# Mutating a minibinder against a CENP-V/GFA domain-containing protein

The target was a CENP-V/GFA domain-containing protein from Marasmiineae.

Target sequence: MSTAVSSPTPAAQAEIVRRGTCLCKSIQFEVKGDPVHYTVCYCKNCQKASGSGFMMNVWFQDENYIMKTGEDVLKVFYDTNTNSGRPLARYFCSNCGSNVYLRQSPELPRSDVYIVQGPMIEGSEVWLPRRELNLQSKFGFIGHLETRPKEKKSSL

Starting binder sequence: GESWPSRLRRRLSAIEARVKAGEPMTAEDRAWVRAVLMYIARGRAAAEARRRAGRKLTEEDEDNLELTREETEEAARIMEEDFPLLVELVRRQ

Modelled complex:
């Protein structure tokens, strides 16, 4: 029994745990606390991968993403269909096709996050995206998207 | 934990050890090494473009996982200076 032993610290408050599943529920995971970032991406690869107008990319640090079941049906597609050749890993359920999360290769910078697809997370509807990416590809029928304003400067 | 440059070196060392033992690079290893080299090349081009324009890396660039100049230089040094055999083998294809 650790820090949950009644210490009212910020870490104790960040221990809210949310369940995540793919469509068929073969893949089950948990995320701890609130996301560290949330973007909506309109790029064409995200449109194709999702089959919709955008992907909802919710970022969690590695220690706040916990796979529970379904590793045997979790597969990856390395998206290098850009001029950069970037090996962005798109993880999906091979049983139902759900995109679950994106990752940078662990041997490259900024590989310490799981970029989870928001709809996989129970309760994610309460979060607002921080930023819209690749607006040049946004479908014209998608109106104004409510986003979370940038936090005001603090003493930190 | 382990830093990304250390993980990069570790994976490259494993590949190089197999090659030096006489095993050909697998298609997977070759594709991965090539992908990393392309990412570095893009990072160098982007950094040069920013420098010529007088622009800085933006938060949007970071959200798109664009390498900083410093990250690009470190990755390039590891690949080109520490593992030139692998770079050469991939570039022959």
């Amino acid at each position: 029994m650790s820090t949950a032993v009644s210490s009212p610290t910020p870490a104790a408050q960040a221990e809210i745990v949310r369940r995540g599943t793919c469509l068929c529920k073969s893949i089950q995971f948990e995320v701890k606390g609130d996301p560290v970032h949330y973007t909506v991406c309109y790029c064409k690869n995200c449109q194709k991968a999702s089959g919709s107008g955008f992907m909802m990319n919710v970022w969690f640090q590695d220690e706040n993403y916990i796979m529970k079941t379904g590793e045997d049906v979790l597969k990856v597609f390395y998206d290098t269909n850009t001029n950069s050749g970037r090996p962005l890993a798109r993880y999906f359920c091979s049983n139902c096709g759900s995109n679950v999360y994106l990752r940078q290769s662990p041997e490259l910078p900024r590989s310490d996050v799981y970029i989870v697809q928001g709809p996989m997370i129970e309760g994610s509807e309460v979060w607002l995206p921080r930023r819209e990416l690749n607006l040049q590809s946004k479908f014209g029928f998608i109106g104004h998207l409510e986003t979370r304003p940038k936090e005001k400067k603090s003493s930190l | 934990g382990e830093s990304w440059p250390s993980r990069l070196r570790r994976r490259l060392s494993a590949i190089e050890a197999r090659v030096k033992a006489g095993e050909p690079m697998t298609a997977e290893d070759r594709a991965w090494v090539r992908a990393v080299l392309m990412y570095i090349a893009r990072g160098r081009a982007a950094a040069e473009a920013r420098r010529r324009a007088g622009r800085k890396l933006t938060e949007e660039d970071e959200d798109n996982l664009e390498l900083t100049r410093e990250e690009t230089e470190e990755a390039a040094r590891i690949m080109e200076e520490d593992f030139p055999l692998l770079v050469e083998l991939v570039r022959r294809q």

All structures were computed, and whether a mutation strengthened, weakened or maintained binding was likewise predicted, not measured.

## Design 1: W4L and L8K

Two mutations were made in the binder's first helix, where Trp4 had rested on target Glu107, Leu108 and Pro109, and Leu8 on Glu107. Given W4L and L8K, the design was expected to fall far short of the parent sequence in binding the target.

It could not be placed reliably on the target, and both mutations were dropped. Leucine may have covered the target loop less well than the broad indole ring, although its effect could not be separated from that of the lysine.

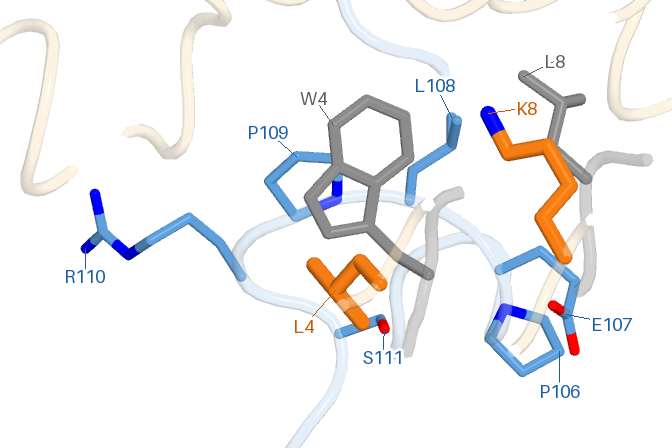
W4L and L8K beside target residues Pro106 to Ser111, with old side chains in gray, new ones in orange and target residues in blue. These views use one predicted model apiece and draw its polar contacts as dashes; some don't hold up in repeat predictions, and the text doesn't count them.

## Design 2: W4F and T68Y

Binder Trp4, which lay across target Glu107 to Pro109, became phenylalanine, and Thr68, a loop residue without a lasting target contact, became tyrosine. The predicted outcome was a far looser binder than the parent sequence.

No dependable binding mode emerged. A smaller aromatic ring may have been no substitute for tryptophan, or Tyr68 may have disturbed the binder's loop.

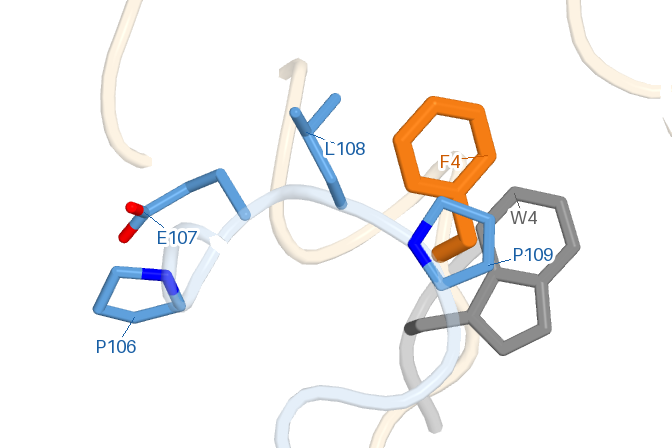
W4F with target Pro106, Glu107, Leu108 and Pro109.

## Design 3: L8R and Y39E

Binder Leu8 had touched target Glu107, while Tyr39, in the second helix, had packed against target Arg86 and Leu108 and hydrogen-bonded to Gln104. One would have expected the L8R/Y39E design to bind much more weakly than the parent sequence.

Its position on the target was uncertain. Each new charge was opposite to that of a nearby target residue, but any attraction apparently failed to make up for the packing of the original side chains.

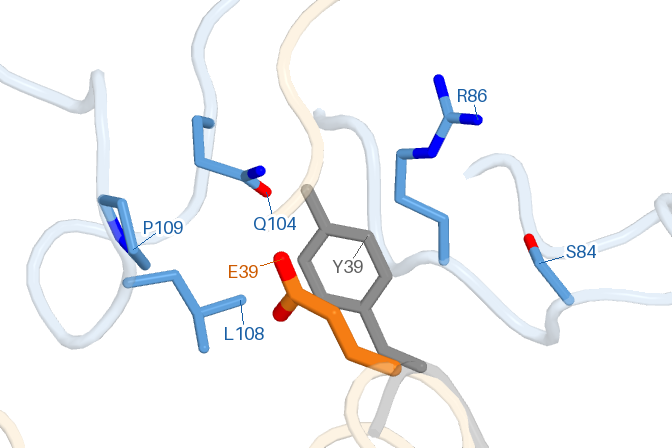
Y39E overlaid on the parent complex, near target Arg86, Gln104 and Leu108.

## Design 4: E80Y

Glu80, in the binder's fourth helix, had made no consistent contact with the target. Given E80Y, the design was expected to surpass the parent sequence in binding, and the mutation was carried forward.

Tyr80 made no consistent contact either, so the contacts did not explain the gain.

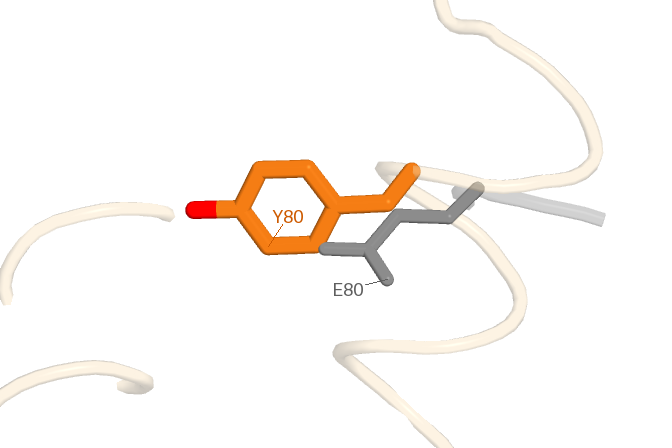
E80Y, with no target residue near enough to be drawn.

## Design 5: W32I and Y39S

In the new parent's second helix, Trp32 had lain against target Pro87 and Glu107 and hydrogen-bonded to Ser105. Binder Tyr39 had touched target Ser84, Gly85, Arg86 and Leu108 and hydrogen-bonded to Gln104. The prediction for W32I with Y39S was a far looser binder than the parent sequence.

The model found no trustworthy arrangement of the two proteins. Removing both rings probably cost packing surface and hydrogen bonds together.

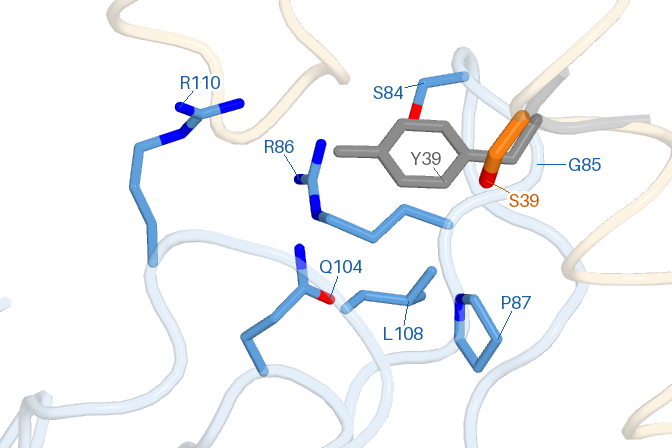
Y39S overlaid on the parent complex, near target Ser84 to Pro87, Gln104 and Leu108.

## Design 6: E28L and A35Y

Also in the binder's second helix, Glu28 had only grazed target Tyr78, and Ala35 had sat against target Thr80 and Pro87. One would have expected the E28L/A35Y design to bind more tightly than the parent sequence. Both mutations were kept.

Leu28 packed against target Tyr78. Tyr35 reached target Tyr78, Thr80, Pro87, Leu88, Ser105 and Leu108, and hydrogen-bonded to Gln104 and the Ser105 backbone. Target Tyr78 also gained a hydrogen bond from binder Arg11 and contact with Trp32, while binder Val36 met target Leu108. In exchange, binder Arg7 lost its bond to target Ser111, and binder Tyr39 left target Ser84 and Gly85.

Tyrosine plausibly filled space that alanine had left open, and leucine may have suited an aromatic neighbor better than glutamate. Neither mutation was tested alone.

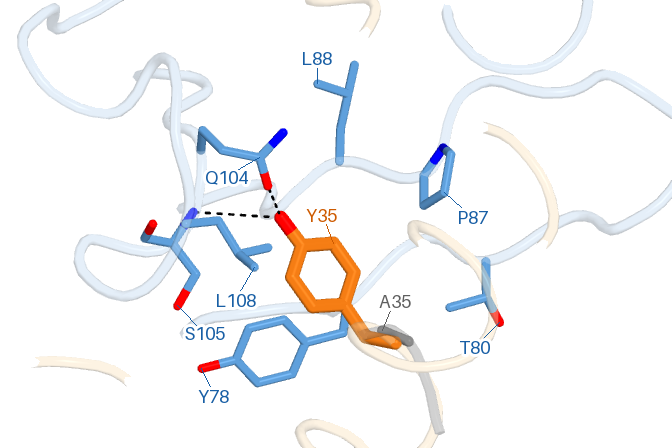
A35Y among target Tyr78, Pro87, Leu88, Gln104, Ser105 and Leu108, with the old binder overlaid on the new complex.

## Design 7: M38Y and R42E

Further along that helix, binder Met38 had contacted target Thr80 and Thr82, and Arg42 had brushed the target loop from Ser84 to Pro87. Given M38Y and R42E, binding was expected to fall far below that of the parent sequence.

No reliable complex was obtained. A rigid ring may have fitted poorly where flexible methionine had been, or the shorter, acidic glutamate may have been a poor partner for the loop's backbone carbonyls.

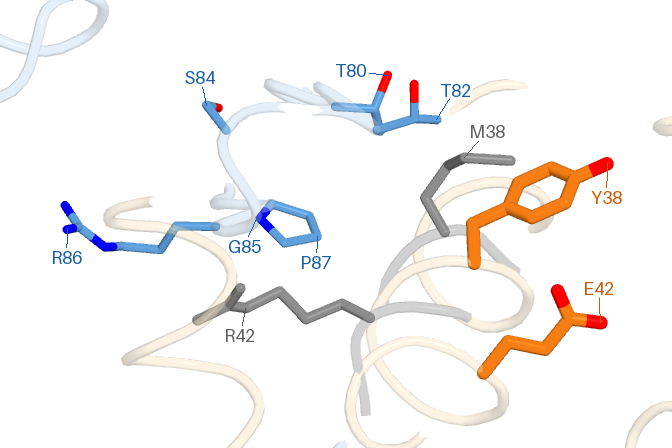
M38Y and R42E overlaid on the parent complex, near target Thr80, Thr82 and Ser84 to Pro87.

## Design 8: W32I

Binder Trp32, which by now touched target Tyr78 and Glu107 and hydrogen-bonded to Ser105, was mutated alone. The computed outcome was a far looser binder than the parent sequence.

Ile32 kept only the Glu107 contact, and the binder shifted. Its Ala31 met target Thr80 and its Tyr35 met target Arg86, but Tyr35 left target Tyr78 and Leu88, and binder Arg11 lost its bond to Tyr78. The indole's breadth and hydrogen-bond donor, both absent from isoleucine, probably helped hold the neighboring residues in place.

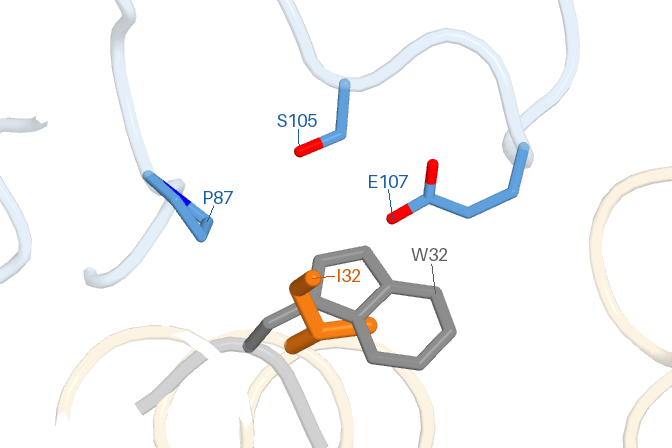
W32I near target Pro87, Ser105 and Glu107, with the old binder overlaid on the new complex.

## Design 9: E60D and N64E

In the binder's third helix, Glu60 had leaned on target Leu133, and Asn64 had packed against and hydrogen-bonded to target Arg86. One would have expected the E60D/N64E design to bind much more weakly than the parent sequence.

Neither new residue held a stable contact. The binder moved, making some new contacts but separating its Arg11 and Trp32 from target Tyr78 and its Leu8 from target Glu107. Aspartate may have been too short, and Glu64 did not pair with Arg86 despite their opposite charges.

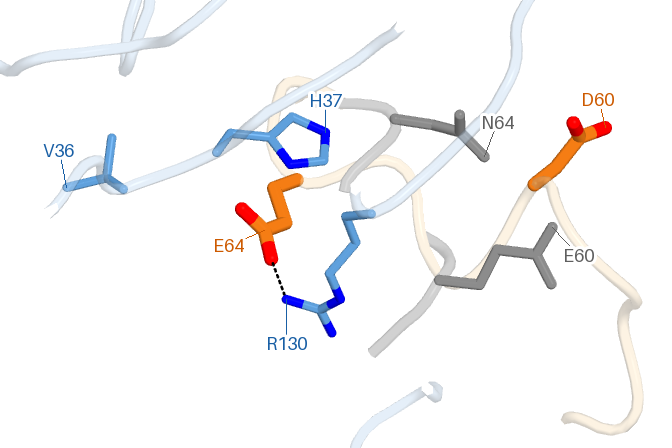
E60D and N64E near target Val36, His37 and Arg130, with the old binder overlaid on the new complex.

## Design 10: L8D

Leu8, in the binder's first helix, had rested against target Glu107. Given L8D, the design was expected to bind far less well than the parent sequence.

It had no well-defined placement. Repulsion from Glu107 may have contributed, but designs with lysine or arginine here had also fared badly, albeit alongside other mutations. Loss of leucine's nonpolar packing would fit all three.

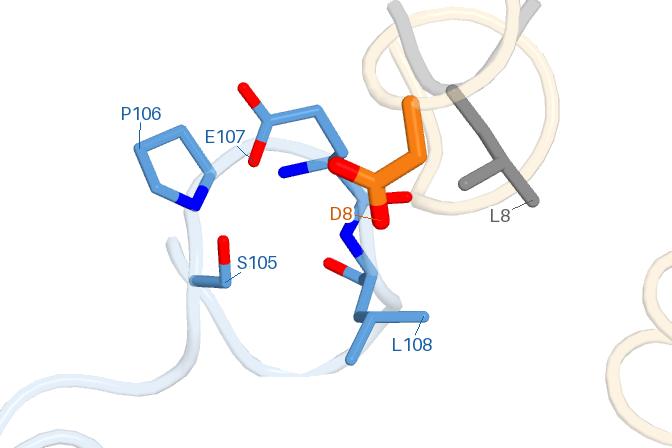
L8D overlaid on the parent complex, near target Ser105 to Leu108.

## Design 11: Y39S and D63Y

Binder Tyr39 had contacted target Pro87, Gln104 and Leu108, with a hydrogen bond to Gln104. Binder Asp63, in the third helix, had touched target His37 and Leu133, hydrogen-bonded to His37 and formed a salt bridge with Arg131. The prediction for Y39S with D63Y was much looser binding than for the parent sequence.

Ser39 scarcely reached Leu108, and Tyr63 retained only packing against His37. The binder shifted and lost first-helix contacts with target Tyr78, Pro106 and Glu107. The missing ring, the missing charge or both could have been responsible.

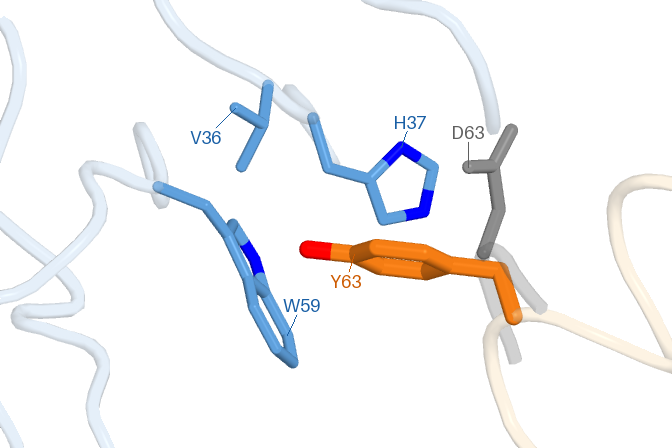
D63Y near target Val36, His37 and Trp59, with the old binder overlaid on the new complex.

## Design 12: L28F and E59D

Binder Leu28 had packed against target Tyr78, and Glu59, in the third helix, had formed salt bridges with target Arg130 and Arg131. One would have expected the L28F/E59D design to bind far more weakly than the parent sequence.

Phe28 touched target Val76 as well as Tyr78, but Asp59 only skimmed Arg131. Among other adjustments, binder Tyr35 gained a hydrogen bond to the target's Pro87 backbone, while it and Val36 lost target Leu108. The shorter acid probably could not sustain the salt bridges, although the bulkier Phe28 may also have unsettled the second helix.

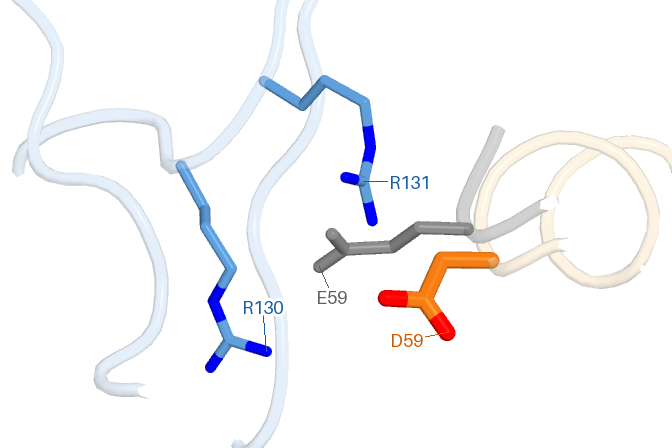
E59D with target Arg130 and Arg131.

## Design 13: E16G and L67I

Glu16, in the binder's first helix, had no persistent target contact, and Leu67, in a binder loop, had lain against target Pro109. Given E16G and L67I, the design was expected to outdo the parent sequence in binding, and both mutations were carried forward.

Gly16 likewise lacked a persistent contact, Ile67 still touched Pro109, and binder Tyr39 lost its hydrogen bond to target Gln104. These contacts did not account for the improvement or reveal which mutation produced it.

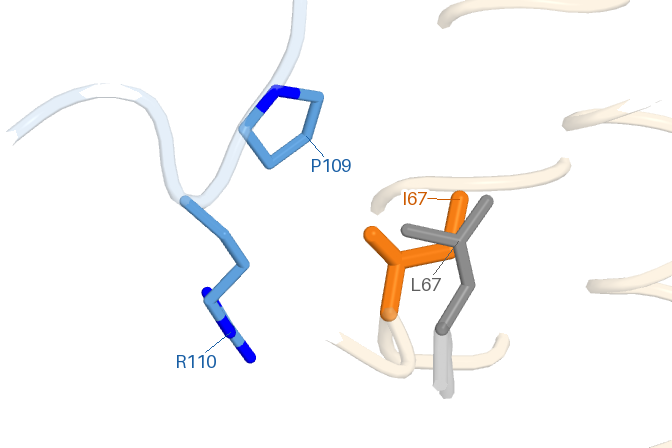
L67I with target Pro109 and Arg110.

## Design 14: R7Y

Arg7, in the binder's first helix, had packed along target Pro106 and Glu107 and hydrogen-bonded to the Pro106 backbone. The modelled outcome of R7Y was a far looser binder than the parent sequence.

The binding mode was left unresolved. A stiff tyrosine probably could not follow the loop and reach its backbone as arginine had.

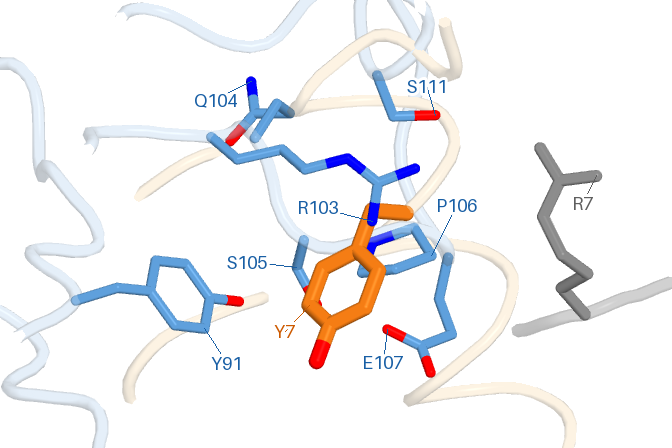
R7Y overlaid on the parent complex, near target Tyr91, Arg103 to Glu107 and Ser111.

## Design 15: R11Y

One helical turn further on, binder Arg11 had lain against target Glu107 and formed a salt bridge with it. One would have expected the R11Y design to bind much more weakly than the parent sequence.

No convincing complex emerged. Neutral tyrosine could not form the salt bridge, which suggested that this charge pair mattered.

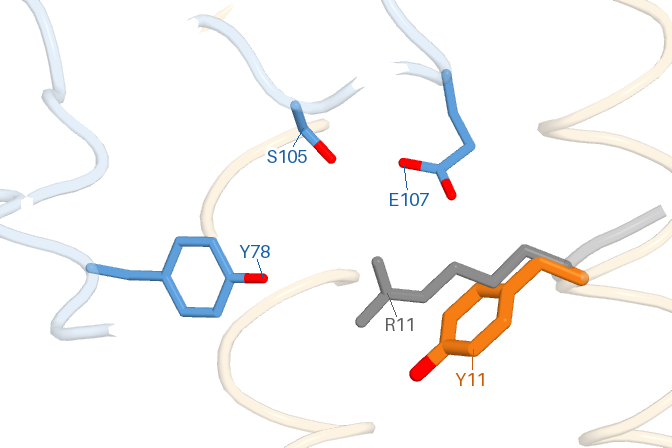
R11Y overlaid on the parent complex, near target Tyr78, Ser105 and Glu107.

## Design 16: L28F and V36W

In the binder's second helix, Leu28 had contacted target Tyr78, and Val36 had contacted target Leu108. Given L28F and V36W, the design was expected to fall far short of the parent sequence in binding.

It could not be positioned with any certainty. Tryptophan may have overfilled valine's space, but L28F appeared in both this design and design 12, so it could not be ruled out.

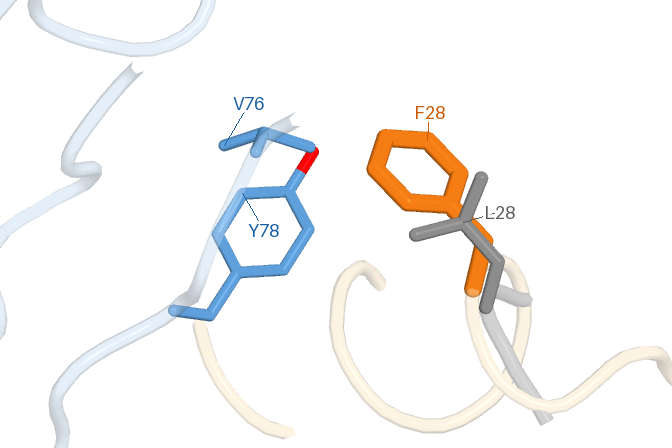
L28F overlaid on the parent complex, near target Val76 and Tyr78.

## The resulting binder and what the target favored

Design 13 was the best overall. It carried E16G, E28L, A35Y, L67I and E80Y, had a confidently modelled interface, and was predicted to bind far better than the starting sequence.

Final binder sequence: GESWPSRLRRRLSAIGARVKAGEPMTALDRAWVRYVLMYIARGRAAAEARRRAGRKLTEEDEDNLEITREETEEAARIMYEDFPLLVELVRRQ

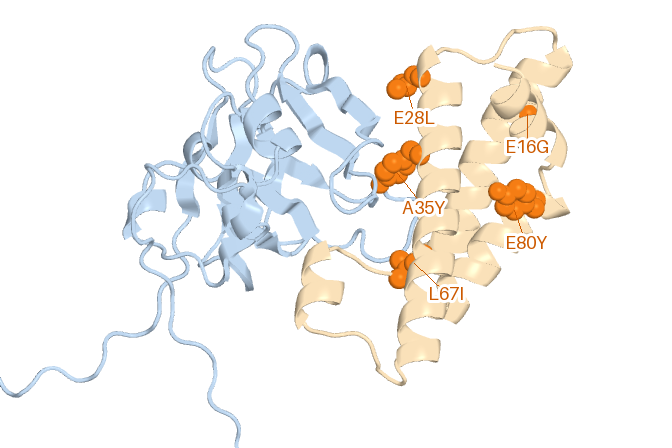
The whole final complex, with the target in pale blue, the binder in pale orange and side chains that differ from the start as orange spheres.

The predictions favored a binder that enclosed the target loop from Gln104 to Arg110. In the first helix, this meant a broad tryptophan at position 4, a nonpolar leucine at 8, and arginines at 7 and 11 for the target's Pro106 backbone and Glu107 charge. In the second helix, they favored large aromatics able to hydrogen-bond at 32, 35 and 39, with aliphatic side chains at 28 and 36 against target Tyr78 and Leu108. Binder Met38 and Arg42 extended this face to target Thr80 and the Ser84 and Gly85 backbone.

Elsewhere the favored interface was mostly polar. Binder Glu59 paired with target Arg130, Asp63 with target His37 and Arg131, Glu66 with target Arg86, and Glu71 with target Arg110. Among these acids, binder Asn64 rested on target Arg86, while the nonpolar Leu65 and Ile67 met target Trp59 and Pro109, respectively.

The predictions argued most directly against replacing binder Trp32 with a smaller aliphatic residue, Leu8 with an acid, or Arg7 or Arg11 with tyrosine. On the less direct evidence of paired mutations, they also disfavored shrinking Trp4 or Tyr39, shortening or removing the third helix's interface acids, adding aromatic bulk at 28, 36 or 38, and giving up an existing contact for a charge that merely looked complementary.